Target, a stress-response A/B barrel domain-containing protein from leotiomyceta: MPITRVTLFKVPEEEHRQQLLAMYKTMAQDALKDGKPYIRSVRAGSTFDDQRRQGYTLAVVSEFDSVDDMNYYDNDCKAHANLKVVAKNVHQGVMMTFFESVTN

Starting binder, a nanobody numbered sequentially along its chain: QVQLVESGGGLVQPGGSLRLSCAASGFSLRFLGTYWVRQAPGKGPEWLSHMSPSGYTIKYTDSVKGRFTISRDNAKNTLYLQMNSLKPDDTAVYYCVARDSWFPELEYWGQGTQVTVSS

The site lay across the target's helices between V67 and K88 and the strands bearing F9 and V94 to F98. The binder's CDR2 met the polar patch of N71, Y72, N75 and D76, flanked by aromatic residues from CDR1 and CDR3 on more hydrophobic ground. All structures and outcomes here were computed, and none came from an experiment. Each step began from the best design so far, initially the starting binder, and was compared with it.

Step 1. With R30K/F31Y/T57Q in place, predicted binding fell sharply, and no reliable pose emerged. The binder's R30 had touched the target's V67 and made a backbone hydrogen bond to N71, F31 had rested on V67, M70 and F98, and T57 had hydrogen-bonded to D76. Glutamine may have been too long to replace threonine there, but the three effects could not be separated.

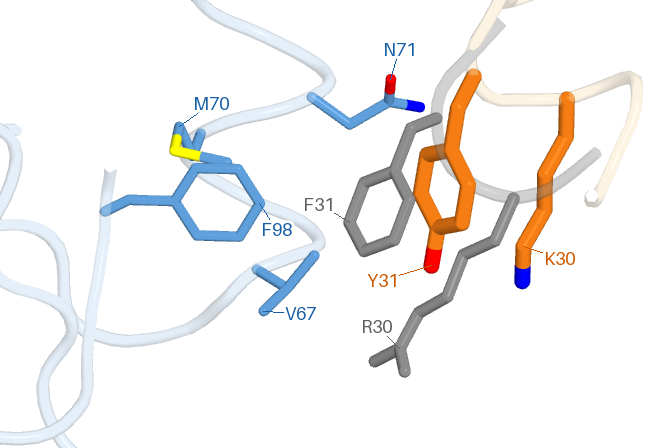
F31Y and R30K beside target V67, M70, N71 and F98, with old side chains gray, new ones orange and target residues blue. Here and below, any dashes link polar atoms that lie close in one sampled model; the description keeps to bonds found in a majority of the models.

Step 2. With S54G, modelled binding was much weaker than for the best design so far. The CDR2 serine had lain against the target's N71 and Y72 and hydrogen-bonded to D76. Glycine removed the hydroxyl and probably freed the backbone, which this version of the loop seemed not to tolerate. Its placement was too uncertain to give new contacts.

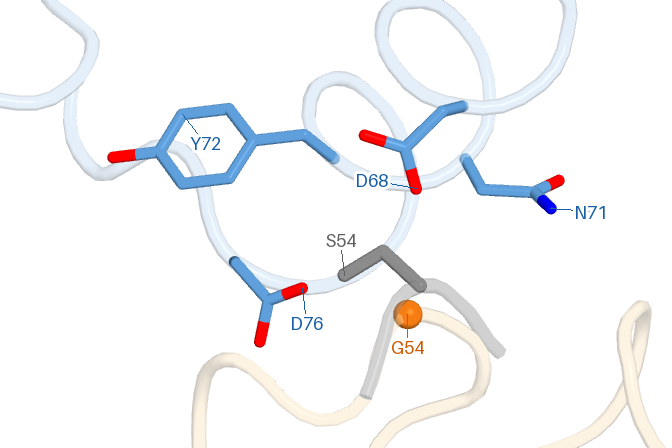
S54G near target D68, N71, Y72 and D76.

Step 3. For S54G/S101D, the predicted outcome was a large loss of affinity, with no settled pose. In CDR3, S101 had hydrogen-bonded to the target's K84, K88 and the backbone of D74. Since S54G alone had already unsettled the complex, this said little about the aspartate.

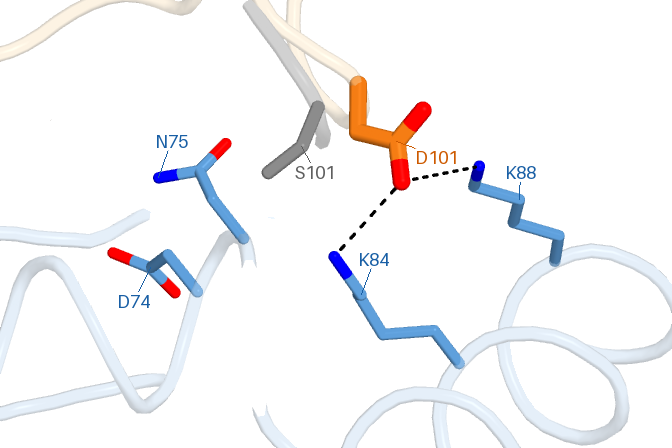
S101D near target D74, N75, K84 and K88.

Step 4. F31K lowered predicted binding steeply and left the pose unresolved. The CDR1 phenylalanine had covered the target's V67, M70 and F98. Lysine offered that nonpolar patch a charge in place of a flat ring, a likely reason for the drop.

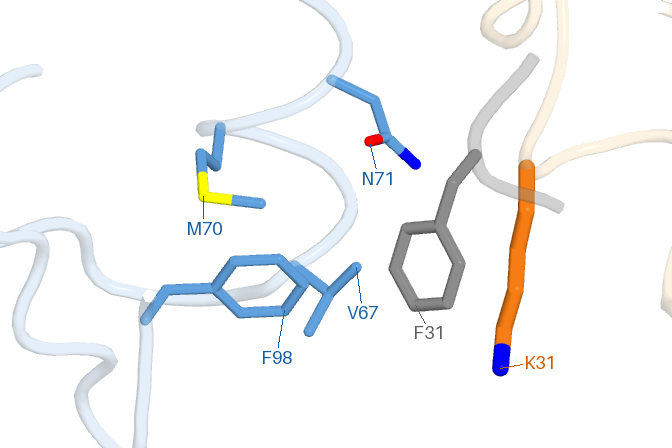
F31K beside target V67, M70, N71 and F98.

Step 5. With S54M, computed binding was about the same as for the best design so far. Methionine gave up the serine's bond to the target's D76 and its contact with Y72, lying along D68 and N71 instead. The binder's P53 lost touch with N71, while W102 reached H80. New packing may have offset the missing bond, and the mutation was not kept.

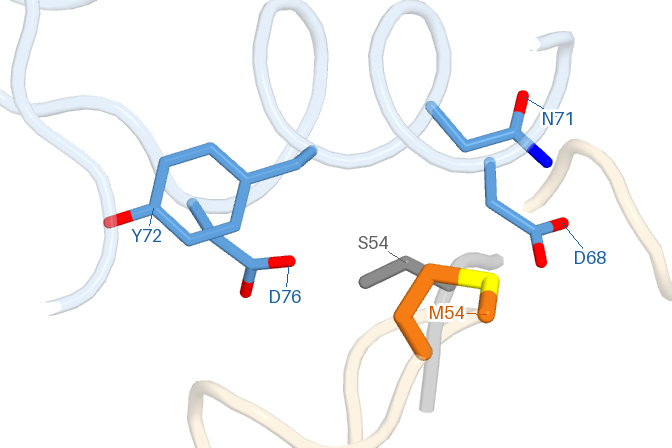
S54M among target D68, N71, Y72 and D76.

Step 6. The prediction for P53Q/Y56G was a large loss of affinity, without a dependable pose. The binder's P53 had sat against the target's N71 and N75, and Y56 had leaned on D34, Y72 and D76 while hydrogen-bonding to D34. Losing a rigid proline and a broad ring together may have left CDR2 loose and poorly supported.

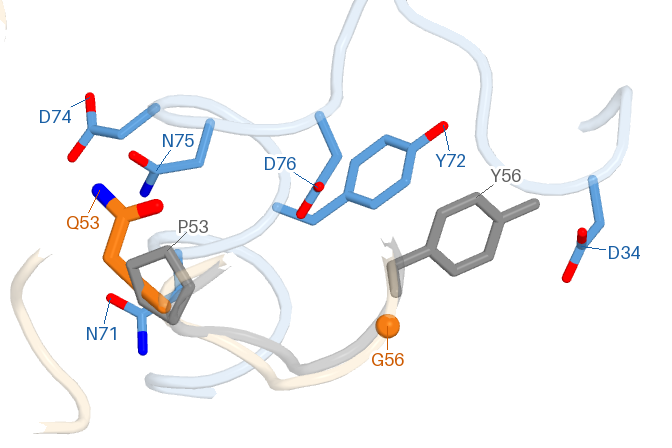
P53Q and Y56G laid onto the earlier design's pose, near target D34, N71, Y72, N75 and D76.

Step 7. With S54D in place, predicted binding dropped heavily, and the binder could not be placed with confidence. Where serine had donated a hydrogen bond to the target's D76, aspartate would bring a negative charge close to both D76 and D68. Repulsion was a plausible cause.

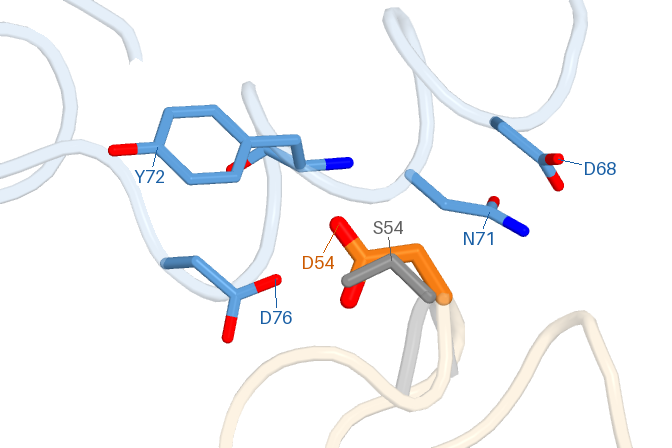
S54D laid onto the earlier design's pose, near target D68, N71, Y72 and D76.

Step 8. Y56D/T57M made modelled binding far weaker than for the best design so far, and no clear pose remained. Both CDR2 residues had engaged the target's D76. Aspartate would replace the tyrosine ring with an acid near D34 and D76, and methionine lacked threonine's hydroxyl. Either could have been responsible.

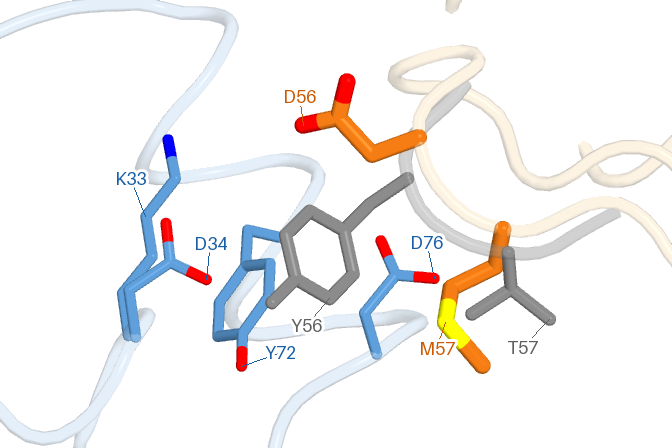
Y56D and T57M laid onto the earlier design's pose, near target K33, D34, Y72 and D76.

Step 9. For S54D/Y56L, the computed outcome was a large loss of affinity and an uncertain placement. Leucine could not reproduce the tyrosine's hydrogen bond to the target's D34. However, S54D had been enough for such a loss alone, so the leucine's own effect stayed unknown.

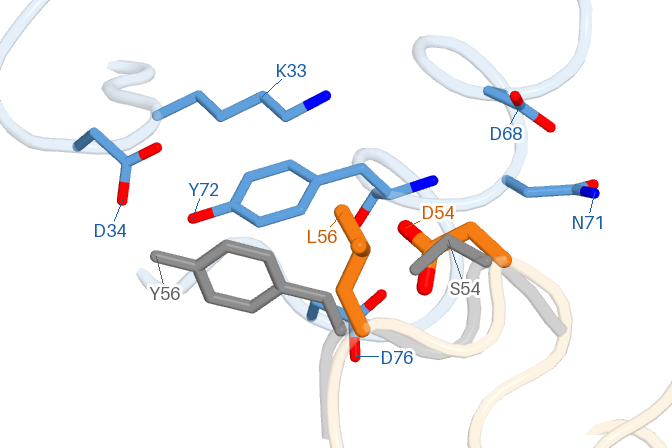
S54D and Y56L laid onto the earlier design's pose, near target D34, D68, N71, Y72 and D76.

Step 10. With S101D alone, predicted binding fell a long way, leaving no trustworthy pose. An acid might have suited the target's K84 and K88, but the serine had also bonded to the backbone of D74. A carboxylate cannot donate to a backbone carbonyl, and in this arrangement it may have sat too near the acidic D74.

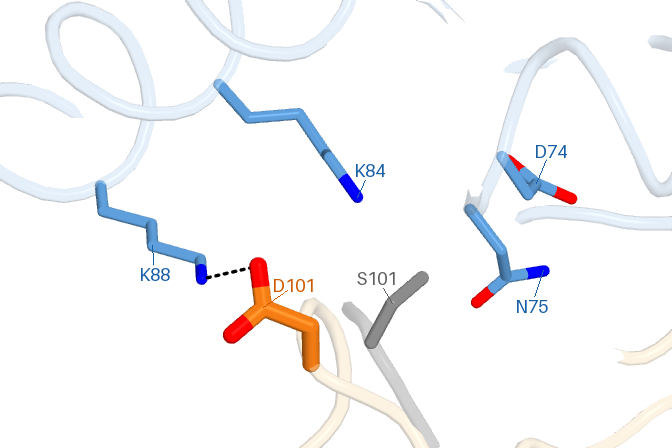
S101D among target D74, N75, K84 and K88.

Step 11. With F31L/F103M, binding was predicted to be much weaker than for the best design so far, and the pose was ill defined. The binder's F31 had covered the target's V67, M70 and F98, and F103 had covered V94 and M96. Both replacements were hydrophobic, suggesting that ring shape or size mattered at one position at least.

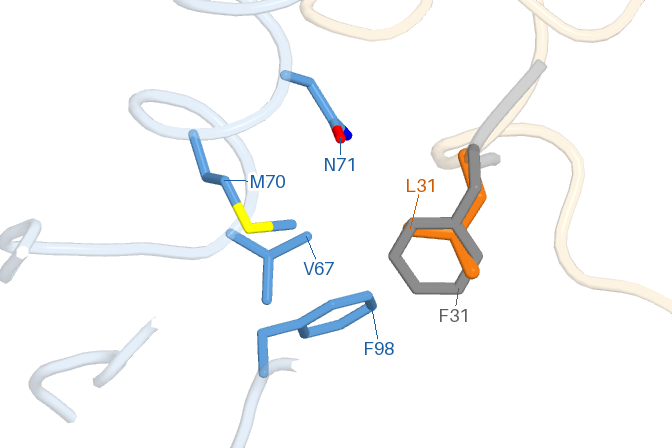
F31L beside target V67, M70, N71 and F98.

Step 12. R30V/Y56E/W102Y gave a large predicted loss of affinity and no credible pose. The binder's W102 had nestled among the target's F9, K84, A87, K88 and V94, a hollow that tyrosine would fill less fully. Glutamate at 56 would face D34 and D76, and valine at 30 shortened the side chain beside V67. No single cause could be assigned.

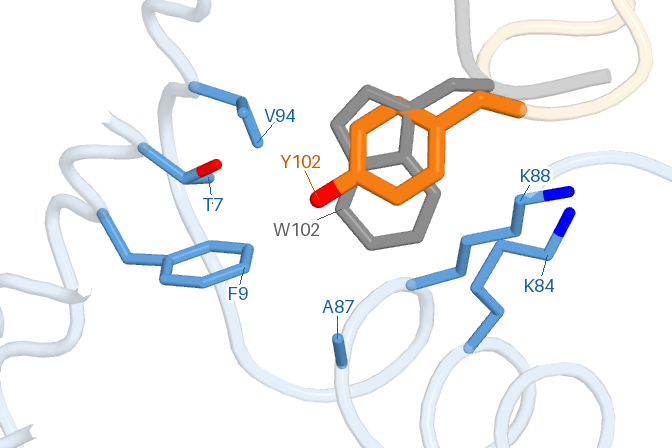
W102Y laid onto the earlier design's pose, near target F9, K84, A87, K88 and V94.

Step 13. With G33N/P53N in place, predicted binding rose. In CDR1, G33 had made no lasting contact, whereas asparagine lay against the target's N75 and hydrogen-bonded to it. In CDR2, P53 had only rested on N71 and N75, whereas asparagine kept the N71 contact and bonded to D74 and N75. Amides both donate and accept hydrogen bonds, which probably suited this polar helix face. The pair was carried forward.

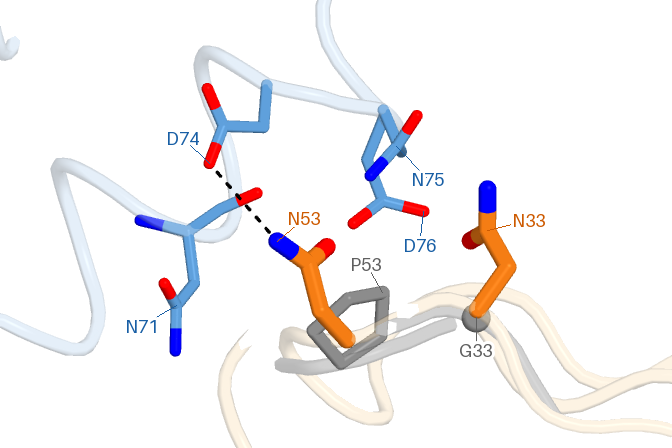
P53N and G33N near target N71, D74, N75 and D76.

Step 14. With N53V/T57S/W102Q, modelled binding was far weaker than for the new best design, and no firm pose was found. Valine could not keep the bonds to the target's D74 and N75, and glutamine put a polar group where tryptophan had met F9 and V94. Serine retained a hydroxyl that might reach D76, making it chemically the mildest mutation, though none was isolated.

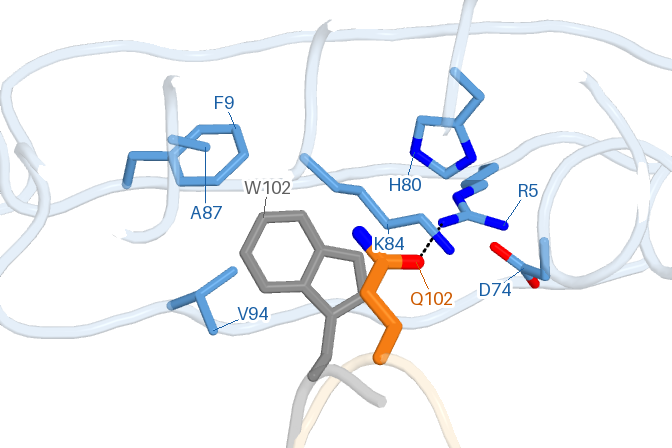
W102Q near target F9, H80, K84, A87 and V94.

Step 15. For S52Q, the predicted outcome was a large loss of affinity, with the binder's position left in doubt. The short CDR2 serine had hydrogen-bonded to the target's D76. Glutamine can also donate such a bond, so its extra length was the likelier problem.

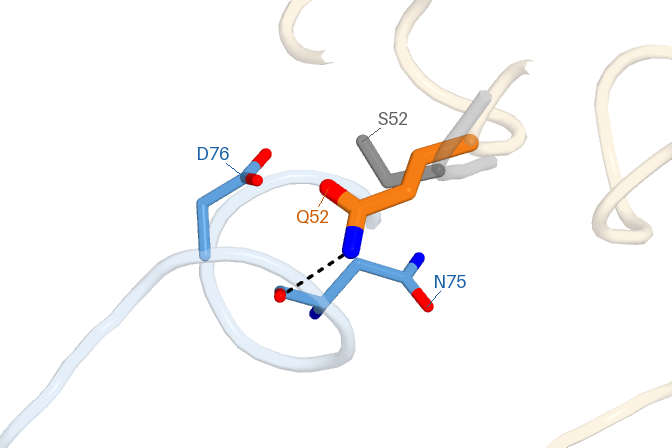
S52Q beside target N75 and D76.

Step 16. With R30L/N53P/R99K in place, predicted binding stayed level. Leucine kept the backbone bond to the target's N71, and position 99 in CDR3 made no steady contact before or after. Proline traded the bonds to D74 and N75 for packing on N71 and N75. Elsewhere, the binder's F31 gained N71, S101 bonded to the D74 backbone and W102 reached H80, while S54 lost Y72. The bonds from N53 thus seemed replaceable with N33 present. The mutations were not kept.

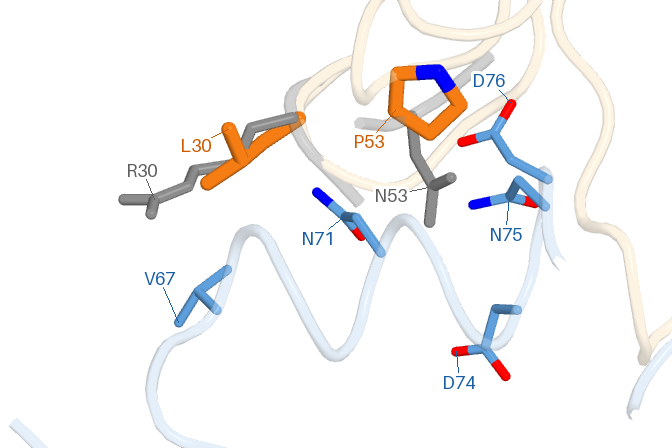
N53P and R30L near target V67, N71, D74, N75 and D76.

Step 17. F31Y/S101G/W102S made computed binding weaker than for the best design so far. Tyrosine preserved the contacts with the target's V67 and F98. Glycine at 101 lost the bonds to N75, K84 and K88 and only brushed N75, while serine at 102 left the tryptophan's hollow, just grazing K84. The contacts pointed to CDR3 as the probable source of the loss.

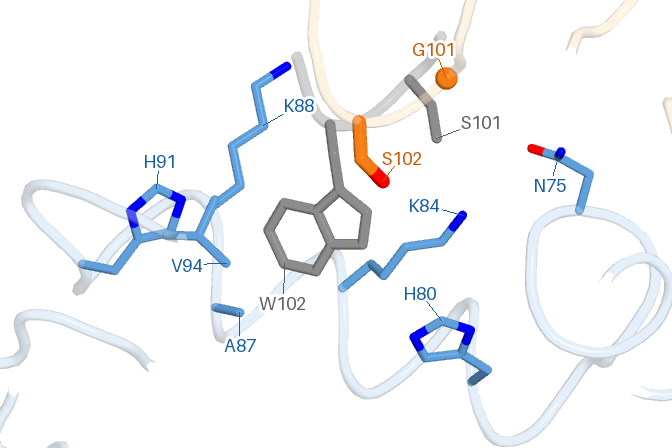
W102S and S101G near target N75, K84, A87, K88 and V94.

Step 18. For S54G, now alongside N33 and N53, the predicted outcome was a gain of affinity. Glycine lost the bond to the target's D76 and only skimmed D68, N71, Y72 and D76. The binder's Y56 moved its hydrogen bond from D34 to the target's K33 and packed against it, F31 gained N71, and the binder's N33 lost its bond to N75. In contrast to step 2, the asparagines may have anchored the loops enough for flexibility to help, though the contacts did not fully explain the reversal. S54G was carried forward.

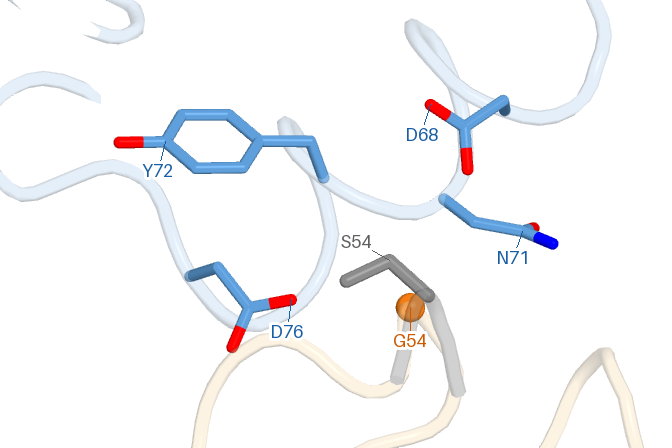
S54G among target D68, N71, Y72 and D76.

Step 19. With R30H/S52T/S101D in place, predicted binding rose. Histidine kept the backbone bond to the target's N71. Threonine kept the bond to D76 and added packing on N75 and D76. Aspartate exchanged hydrogen bonds to N75 and K84 for salt bridges with K84 and K88, and the binder's N33 regained its bond to N75. Unlike in step 10, the serine being replaced had no bond to the D74 backbone, which may have made an acid easier to accept. All three were kept, with none individually credited.

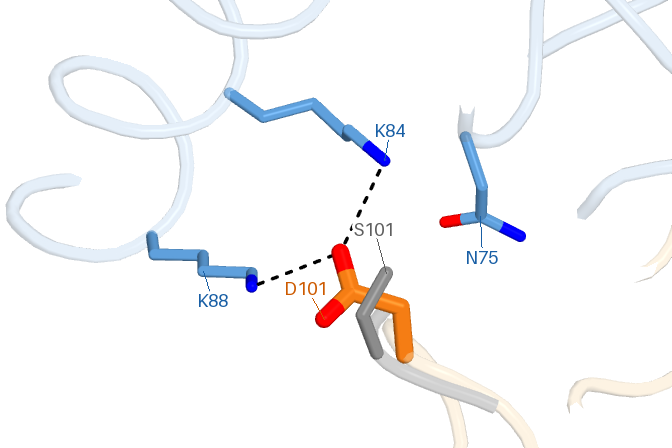
S101D near target N75, K84 and K88.

The best design overall carried R30H/G33N/S52T/P53N/S54G/S101D. It was predicted to bind far better than the starting nanobody, and its modelled interface was confident.

Final sequence: QVQLVESGGGLVQPGGSLRLSCAASGFSLHFLNTYWVRQAPGKGPEWLSHMTNGGYTIKYTDSVKGRFTISRDNAKNTLYLQMNSLKPDDTAVYYCVARDDWFPELEYWGQGTQVTVSS

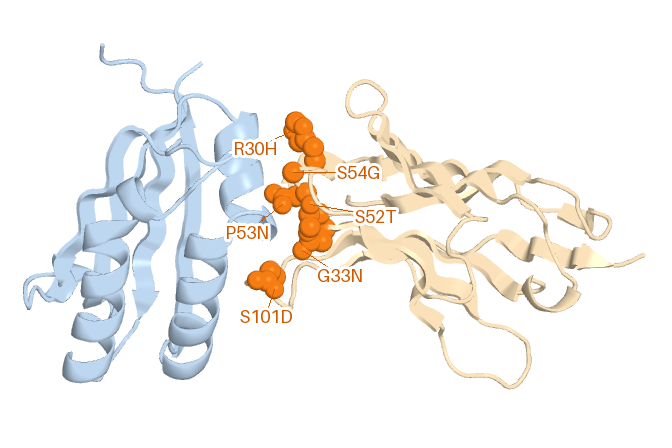
The whole final complex, with the target pale blue, the binder pale orange and side chains that differ from the start as orange spheres.

Taken together, the predictions favored a polar center with aromatic flanks. At the center, the target's D74, N75 and D76 were best served by compact hydrogen-bonding side chains: the binder's asparagines at 33 and 53, and threonines at 52 and 57. On the flanks, the favored residues were F31 over the target's V67 and F98, Y56 against K33, D68, Y72 and D76, W102 in the hollow around F9, A87 and V94, and F103 on V94 and M95. Position 30 bonded through its backbone and accepted varied side chains.

The predictions argued against lysine at 31, a long side chain at 52 and an acid at 54. Less certainly, since other mutations always accompanied them, they disfavored replacing Y56 or shrinking W102. Glycine at 54 and aspartate at 101, the latter pairing with the target's K84 and K88, were favored only in designs that already had N33 and N53, and each was predicted to weaken binding sharply when added alone to the starting binder.